Target: eukaryotic translation initiation factor 4 gamma 2-like isoform X2, from Styela clava

Target sequence: MDLTFDLYTDPGFIIVLVSCSLDHITKHSSLAEGIERTQNPLREIKEKERQLLVEIKPVLQKFLHDKPKLQLYALYAVQVFCCNKEFPKGLLLRLFKGLYEEDVVDGRLTMCGRKMLMNSIVERGRHCFR

Starting minibinder: MRSASSSSVARSFSSFFSSLRKATRRLMRRIVAQVDERVRESGSEEERRELKRAVMDEVGRRFSGFMNAVVDVARAVRQ

Here is the predicted structure of the unmutated complex.
């Protein structure tokens, strides 16, 4: 049974959870027009982003607490989300900062994770969800 | 911040749960398809069916546990 259970993983559920959380946060902070890509958003939008992250963080913490490998997959999901939105100005850094300031991910992982996640995933050739 | 956000959380989470459920169902369908692909090359037809059923049961258990935990946390935040 061990080989069979390698076909589905906790990382898949984490990537889905984080992607849905980010979609929720950005949609409700940007008033359903989608993410503004070319301008730094108004202070009110950034404050709403953080408010929504704080509201959803207990769900994120439930699955990510004390799980550094899953936390790296969560950071990867943030990168994929921003990539799919064509890297809206400042969004990646605000989300990384929010996750470490709200104790969803270890701060050392966010600093090393940007570097390690990009290199590791590119070198392995793995693609997560488009 | 005050606990006034608990009723606001309830309203804002309904869209989140719907999206999460849909996305998680899509993930489950992809996992099952990957199992089908890998299982085709093993064992008898009966063994393949049983293996697929066992994987689908495990994925279903994880989905239910995941969604229940999400709901339970959201309920606790509302209080």
């Amino acid at each position: 049974m061990d080989l069979t259970f390698d076909l589905y993983t906790d990382p898949g559920f984490i990537i889905v959870l984080v992607s849905c959380s980010l979609d929720h946060i950005t949609k409700h902070s940007s008033l359903a027009e989608g993410i503004e890509r070319t301008q730094n958003p108004l202070r009110e939008i950034k404050e709403k982003e953080r408010q929504l992250l704080v509201e959803i963080k207990p769900v994120l913490q439930k699955f990510l607490h004390d799980k550094p490998k899953l936390q790296l997959y969560a950071l990867y999901a943030v990168q994929v989300f921003c990539c799919n939105k064509e890297f809206p100005k400042g969004l990646l850094l605000r989300l990384f900062k929010g996750l470490y300031e709200e104790d969803v991910v270890d701060g050392r992982l966010t600093m090393c994770g940007r570097k390690m996640l990009m290199n590791s995933i590119v070198e392995r050739g793995r693609h997560c969800f488009r | 911040m005050r606990s006034a956000s608990s009723s606001s959380v309830a309203r804002s989470f309904s869209s989140f749960f719907s999206s999460l459920r849909k996305a998680t169902r899509r993930l489950m369908r992809r996992i099952v398809a990957q199992v089908d692909e890998r299982v085709r090359e093993s064992g008898s037809e009966e063994e393949r069916r049983e293996l697929k059923r066992a994987v689908m049961d495990e994925v279903g258990r994880r989905f239910s546990g995941f969604m229940n935990a999400v709901v339970d946390v959201a309920r606790a935040v509302r209080q």

All structures and binding effects here are predictions from computer-built interfaces, not measurements.

## Step 1

What happens when Phe16 to Tyr and Ala23 to Ile are made in the binder's first helix?

Prediction: The variant ranks lower than the starting design, which remains the incumbent. The swaps add a hydroxyl and a branched side chain, but neither design docks reliably, so contacts cannot explain the result.

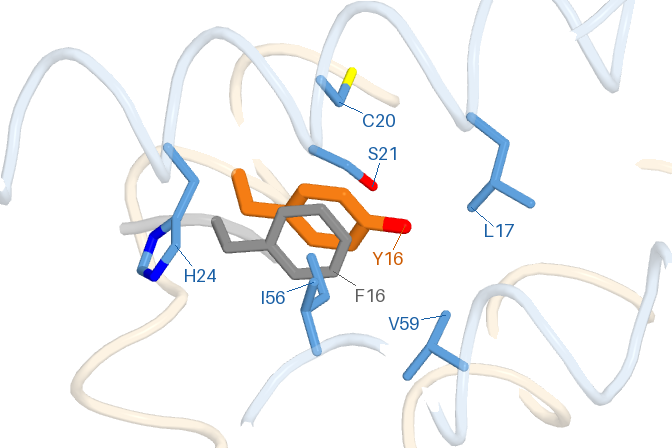
Phe16 to Tyr with target Leu17, Cys20, Ser21 and His24, showing the old side chain in gray, the new in orange and the target's residues in blue. In every panel, a dashed line is a polar contact in that particular model; the discussion ignores those that don't recur across predictions.

## Step 2

How does the binder fare with Ala69 to Leu and Val70 to Thr in its second helix?

Prediction: The pair is expected to hurt and is dropped. One position grows and its neighbor turns polar, but the placement is again too uncertain to interpret.

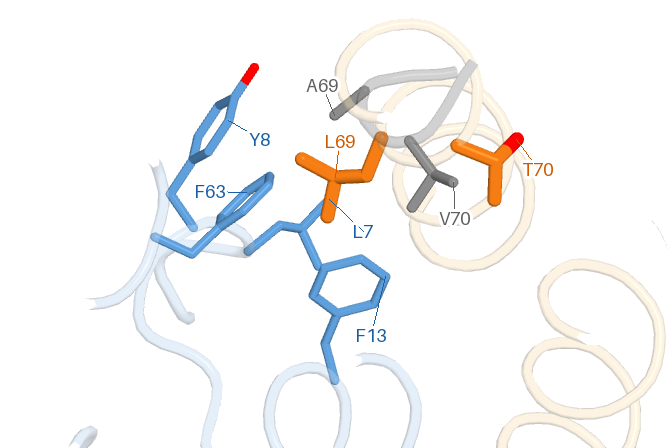
Ala69 to Leu and Val70 to Thr with target Leu7, Tyr8, Phe13 and Phe63.

## Step 3

What about Glu41 to Arg in the binder's first helix and Val59 to Trp in its second?

Prediction: The modelled interface improves, and this becomes the incumbent. A defined pose emerges, with Trp59 against target Thr9 and Arg41 making no lasting contact. The broad indole may help seat the binder, though the charge reversal could also contribute.

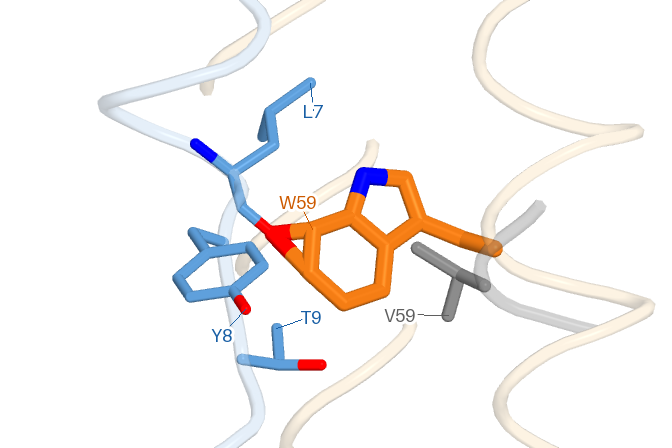
Val59 to Trp with target Leu7, Tyr8 and Thr9.

## Step 4

What do Val9 to Phe, Phe16 to Trp and Phe63 to Arg do for the binder?

Prediction: The ranking is essentially unchanged, and the incumbent stays. Binder position 9 loses its contact with target Glu55, while Arg63 leans more firmly on target Phe13. Binder Phe16 lies against target Cys20, Ser21 and His24; Trp instead meets Leu17, His24 and Val59 and hydrogen-bonds to Ser21. The site seems to accommodate a larger ring, though gains and losses may cancel.

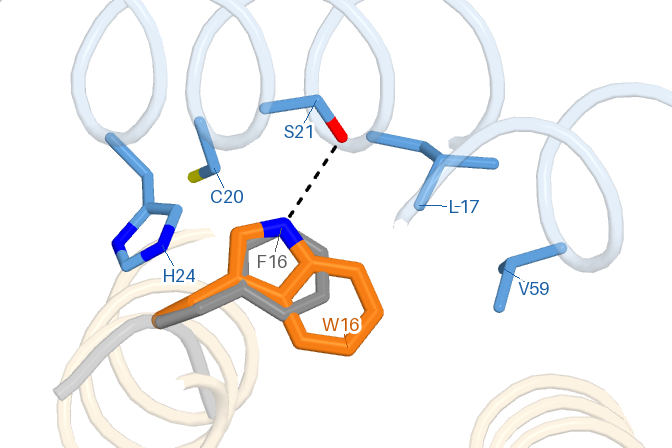
Phe16 to Trp with target Leu17, Cys20, Ser21, His24 and Val59.

## Step 5

How do Ser19 to Thr, Leu51 to Phe and Ala69 to Met affect the binder?

Prediction: The modelled interaction gets much weaker, and the swaps are discarded. In the incumbent, Ser19 grazes target Cys20, Leu51 has no stable partner and Ala69 rests on target Phe63. Extra bulk may crowd the interface, but the variant's pose is too uncertain to show where.

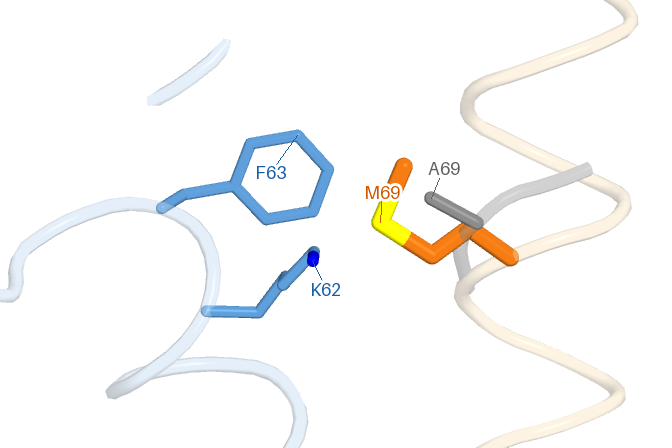
Ala69 to Met with target Lys62 and Phe63.

## Step 6

What if the binder takes Phe16 to Leu, Val55 to Ile and Val73 to Ile?

Prediction: It ranks lower, docks unreliably and is set aside. Leu lacks the flat ring that covers target Cys20, Ser21 and His24, while Ile enlarges the binder's Val73, already nestled against target Pro58, Val59 and Lys62. Either could matter; binder Val55 has no regular contact to lose.

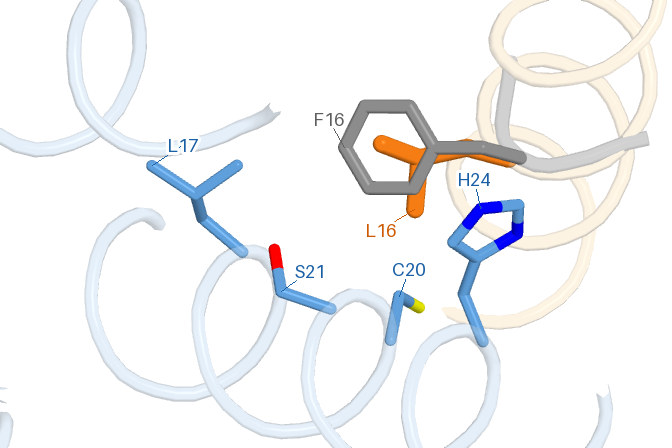
Phe16 to Leu with target Leu17, Cys20, Ser21 and His24.

## Step 7

What follows from the binder swaps Phe16 to Glu, Leu51 to Val and Arg62 to Lys?

Prediction: The modelled interface deteriorates sharply, so the incumbent stands. No dependable pose remains. Burying a carboxylate where a ring meets target Cys20 is plausibly costly, and Lys lacks the flat tip of binder Arg62, which contacts target Phe13. Binder Leu51 makes no consistent contact beforehand.

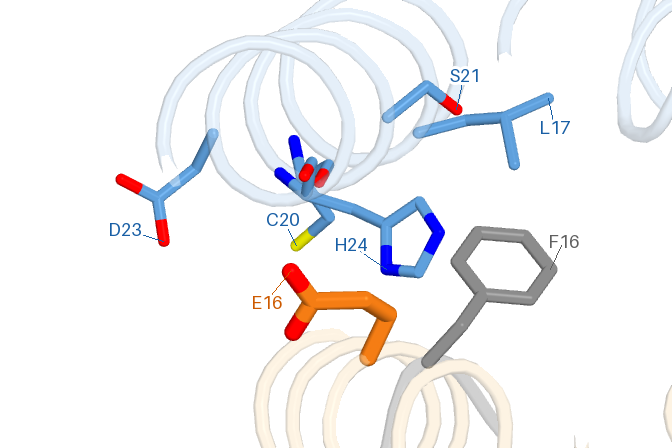
Phe16 to Glu with target Leu17, Cys20, Ser21, Asp23 and His24.

## Step 8

How does the binder respond to Ile31 to Leu and Phe63 to Leu?

Prediction: These swaps are expected to hurt and are not kept. Their light contacts, with target Thr9 and Phe13 respectively, disappear. Elsewhere, binder Phe13 gains target His24 while binder Val73 loses target Lys62, suggesting that reshaping peripheral side chains shifts the wider fit.

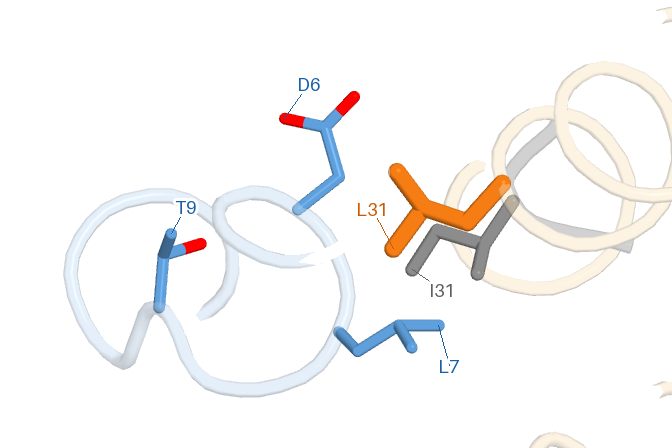
Ile31 to Leu with target Asp6, Leu7 and Thr9.

## Step 9

What is the effect of Arg38 to Val and Leu51 to Phe on the binder?

Prediction: The variant ranks far below the incumbent and is dropped. Arg38 only brushes target Met1 and Leu51 has no firm contact, so the interface hardly explains the loss of a clear pose. The binder's own fold might suffer, as Val is a poorer helix former than Arg.

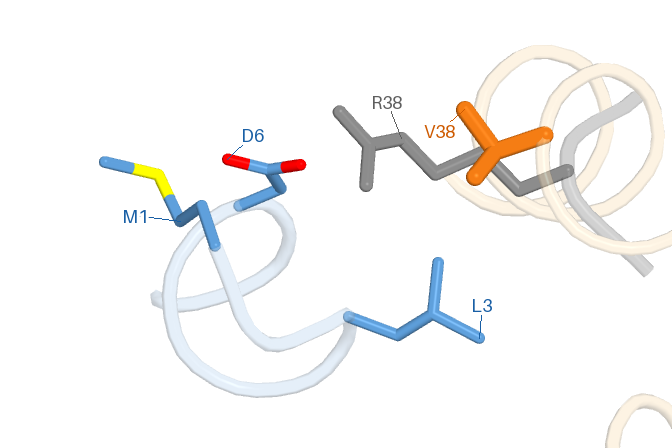
Arg38 to Val with target Met1, Leu3 and Asp6.

## Step 10

What do Leu20 to Arg and Leu27 to Ile do in the binder's first helix?

Prediction: The modelled interaction weakens greatly, and neither is retained. Leu20 sits among target Val16, Leu17 and Cys20, and Leu27 against target Gly12 and Phe13. A charge probably suits this greasy surface poorly, and Ile branches closer to the backbone, but the uncertain new pose cannot separate their effects.

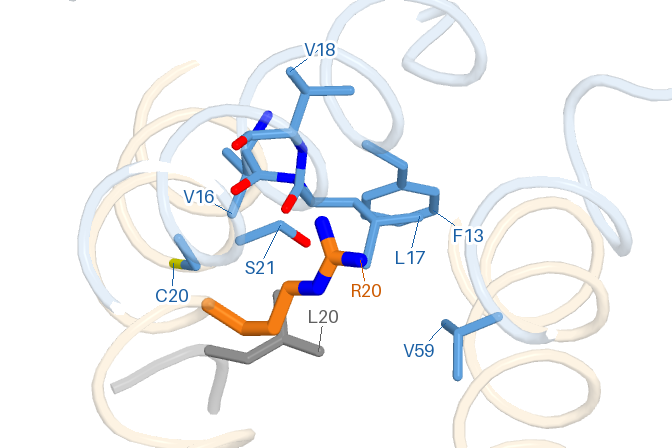
Leu20 to Arg with target Val16, Leu17 and Cys20.

## Step 11

Where do Arg38 to Ala, Arg62 to Gly and Phe66 to Leu leave the binder?

Prediction: It ranks much lower, without a settled pose, and the incumbent holds. The swaps trim side chains that touch the target: Arg38 lightly at Met1, Arg62 at Phe13, and Phe66 at Phe13, Leu17 and Phe63. Lost coverage of this aromatic patch is a likely cause, and Gly may also loosen the helix.

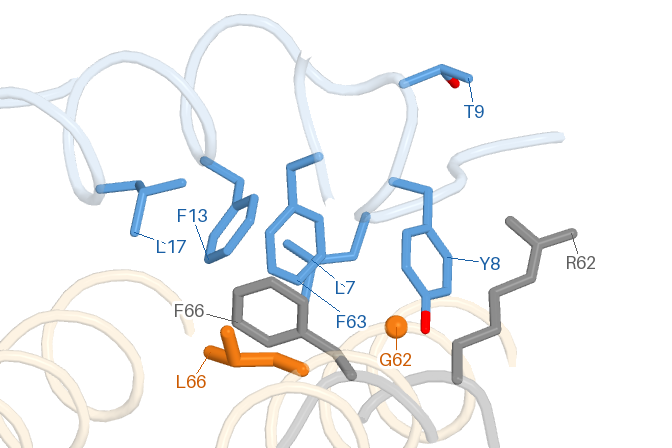
Phe66 to Leu and Arg62 to Gly with target Thr9, Phe13, Leu17 and Phe63.

## Step 12

What comes of pairing Phe16 to Leu with Gln34 to Arg in the binder?

Prediction: The modelled interface deteriorates, and the pair is left behind. Gln34 skims target Asp6, which Arg could in principle attract, but no reliable pose forms. Leu16 now features in another losing variant, hinting that it covers target Cys20, Ser21 and His24 less well than Phe.

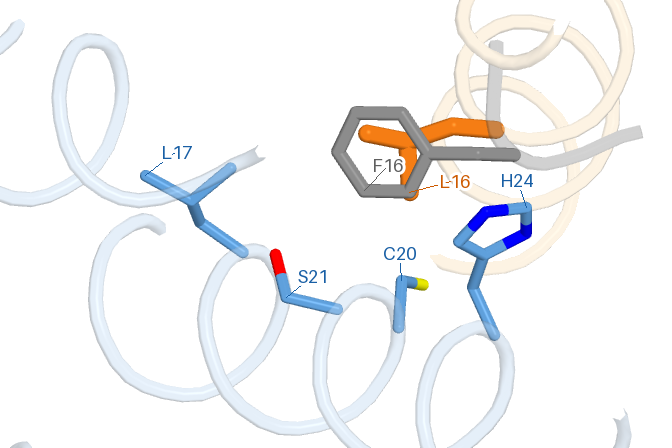
Phe16 to Leu with target Leu17, Cys20, Ser21 and His24.

## Step 13

How does the binder handle Phe16 to Gly, Leu27 to Ile and Ala69 to Pro?

Prediction: The combination is expected to hurt badly and is discarded. Gly removes the ring beside target Cys20, Ile reshapes the contact with target Gly12 and Phe13, and Pro lands in the helix facing target Phe63. Gly and Pro both destabilize helices, which may help explain the ill-defined pose.

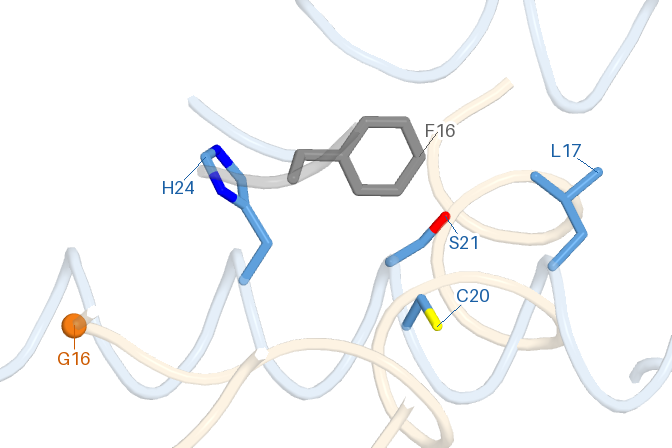
Phe16 to Gly with target Leu17, Cys20, Ser21 and His24.

## Step 14

What happens to the binder with Ala23 to Tyr and Trp59 to Tyr?

Prediction: Its rank falls steeply, so the incumbent remains. Ala23 just reaches target Val16 and Cys20, where a ring may not fit, and Tyr59 offers target Thr9 less surface than Trp. With docking now uncertain, either could be responsible.

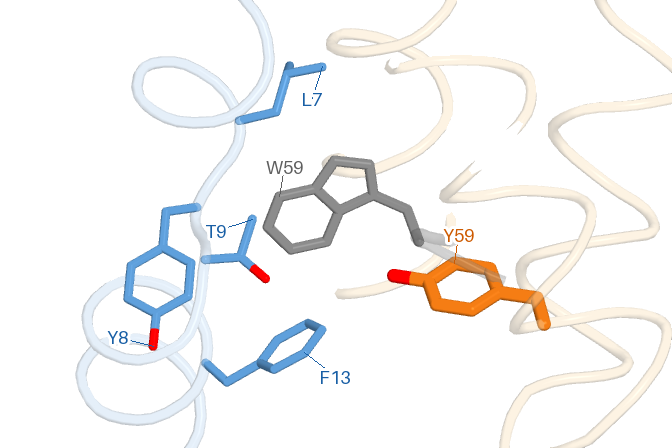
Trp59 to Tyr with target Leu7, Tyr8, Thr9 and Phe13.

## Step 15

What do Ser15 to Glu, Glu50 to Arg and Phe66 to Tyr bring to the binder?

Prediction: The modelled interaction gets stronger, and all three pass into a new incumbent. Positions 15 and 50 previously lack stable contacts; now Glu15 hydrogen-bonds to target His28 and Arg50 grazes target Met1. Tyr66 keeps target Phe13 and Phe63 but gives up Leu17. Binder Val35 gains target Phe5, while binder Ala69 loses target Phe63. Glu's longer polar reach may help, though no swap is tested alone.

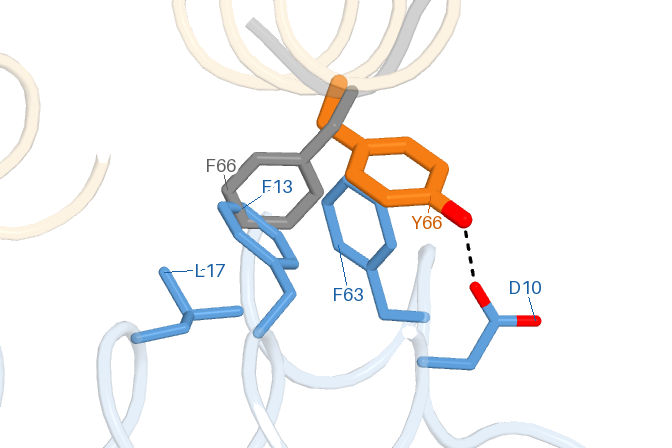
Phe66 to Tyr with target Asp10, Phe13, Leu17 and Phe63.

## Step 16

How do Leu20 to Ile and Tyr66 to His change the binder's prospects?

Prediction: The variant ranks far lower and is not adopted. His66 keeps target Phe13 and Phe63 and hydrogen-bonds to Asp10, but Ile20 loses target Val16 and Leu17, retaining only Cys20. Binder Phe16 and Leu27 lose target His24 and Phe13 respectively. New contacts with target Val16 and Tyr8 elsewhere apparently cannot offset the disturbed packing and smaller, more polar ring.

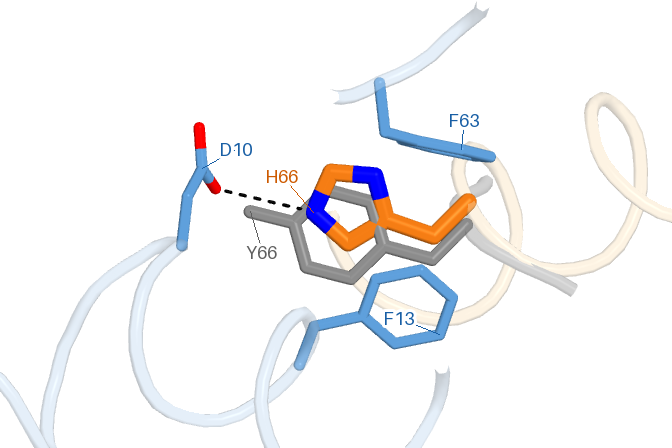
Tyr66 to His with target Asp10, Phe13 and Phe63.

## Step 17

What results from Val9 to Gln and Ser12 to Arg, early in the binder's first helix?

Prediction: The pair is expected to help and joins the incumbent. Gln9 settles against target Glu55, which Val only brushes. Ser12 skims target His24 and His28, whereas Arg12 lies along His28 and Leu52 and forms a salt bridge with Glu55. Binder Ala69 also regains target Phe63. The longer side chains seem to suit this polar edge, despite possible repulsion between Arg12 and target Lys48.

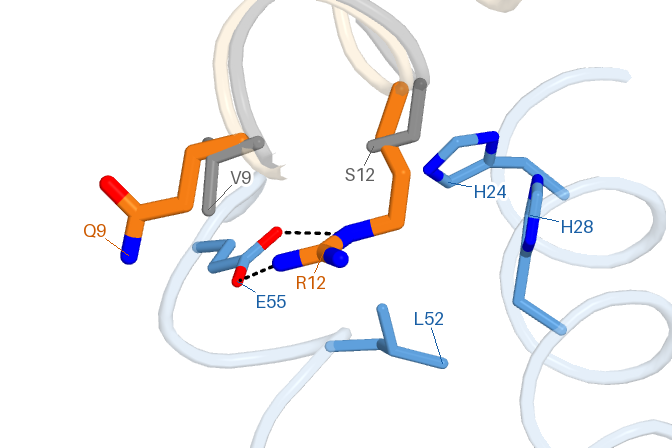
Ser12 to Arg and Val9 to Gln with target His24, His28, Leu52 and Glu55.

## Step 18

What do Arg38 to Leu, Ala69 to Asn and Ala76 to Met mean for the binder?

Prediction: The modelled interaction gets weaker, and the incumbent is kept. Position 38 loses a faint contact with target Thr4, and position 76 stays unengaged. Asn69 keeps target Phe63 and adds Lys62, while binder Arg12 gains target His24. The contacts do not readily explain the decline, though Asn suits helices less well than Ala.

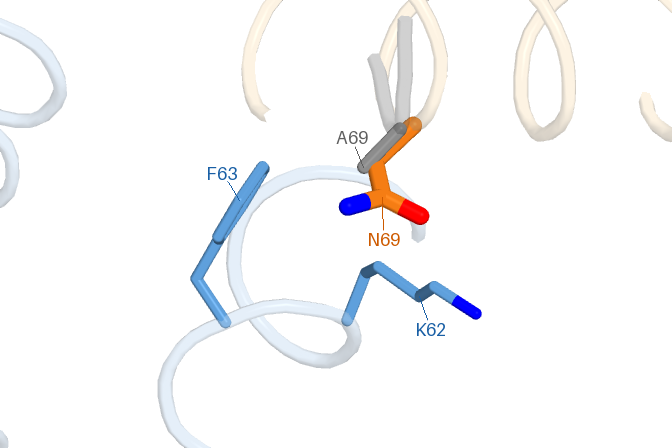
Ala69 to Asn with target Lys62 and Phe63.

## The final design

The best design comes from step 17. It ranks far higher than the start and has a confidently modelled interface, carrying Val9 to Gln, Ser12 to Arg, Ser15 to Glu, Glu41 to Arg, Glu50 to Arg, Val59 to Trp and Phe66 to Tyr.

Final sequence: MRSASSSSQARRFSEFFSSLRKATRRLMRRIVAQVDERVRRSGSEEERRRLKRAVMDEWGRRFSGYMNAVVDVARAVRQ

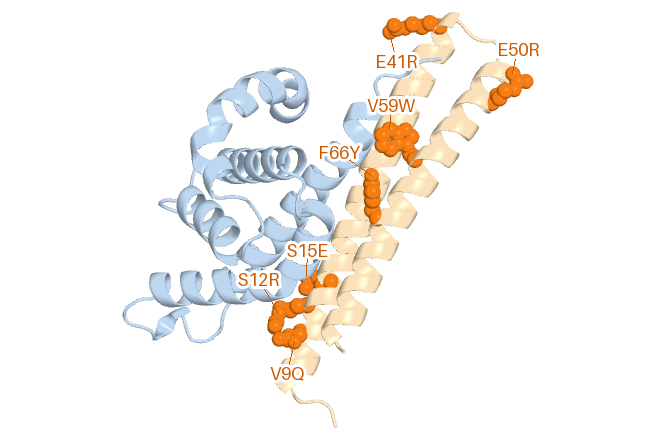
The final complex, with the target pale blue, the binder pale orange and side chains that differ from the start as orange spheres.

## What this target wants

The predictions favor a hydrophobic center on the binder's first helix: Phe16 against target Cys20, Ser21, His24 and Ile56, Leu20 against Val16, Leu17 and Cys20, and Leu27 against Gly12 and Val16. Trp appears tolerable at position 16, but variants with Tyr, Leu, Glu or Gly there all rank lower. At the edge, long polar side chains are favored: binder Gln9 and Arg12 at target Glu55, and binder Glu15 at target His28.

On the binder's second helix, Tyr66 meets target Phe13 and Phe63 and, in the final model, hydrogen-bonds to Asp10 and the Thr9 backbone. Binder Arg62 also hydrogen-bonds to target Thr9. Compact Ala69, Val70 and Val73 cover the patch formed by target Pro58, Val59, Lys62 and Phe63. Trp59 arrives with the first defined pose, although it has no clear target contact in the final one.

Since every step combines swaps, single-position lessons are tentative. The predictions argue against charge at binder positions 16 and 20, replacing Leu20 or Leu27 with Ile, enlarging Ala23 or Ala69, shrinking the ring at 66, and placing Gly or Pro within the helices.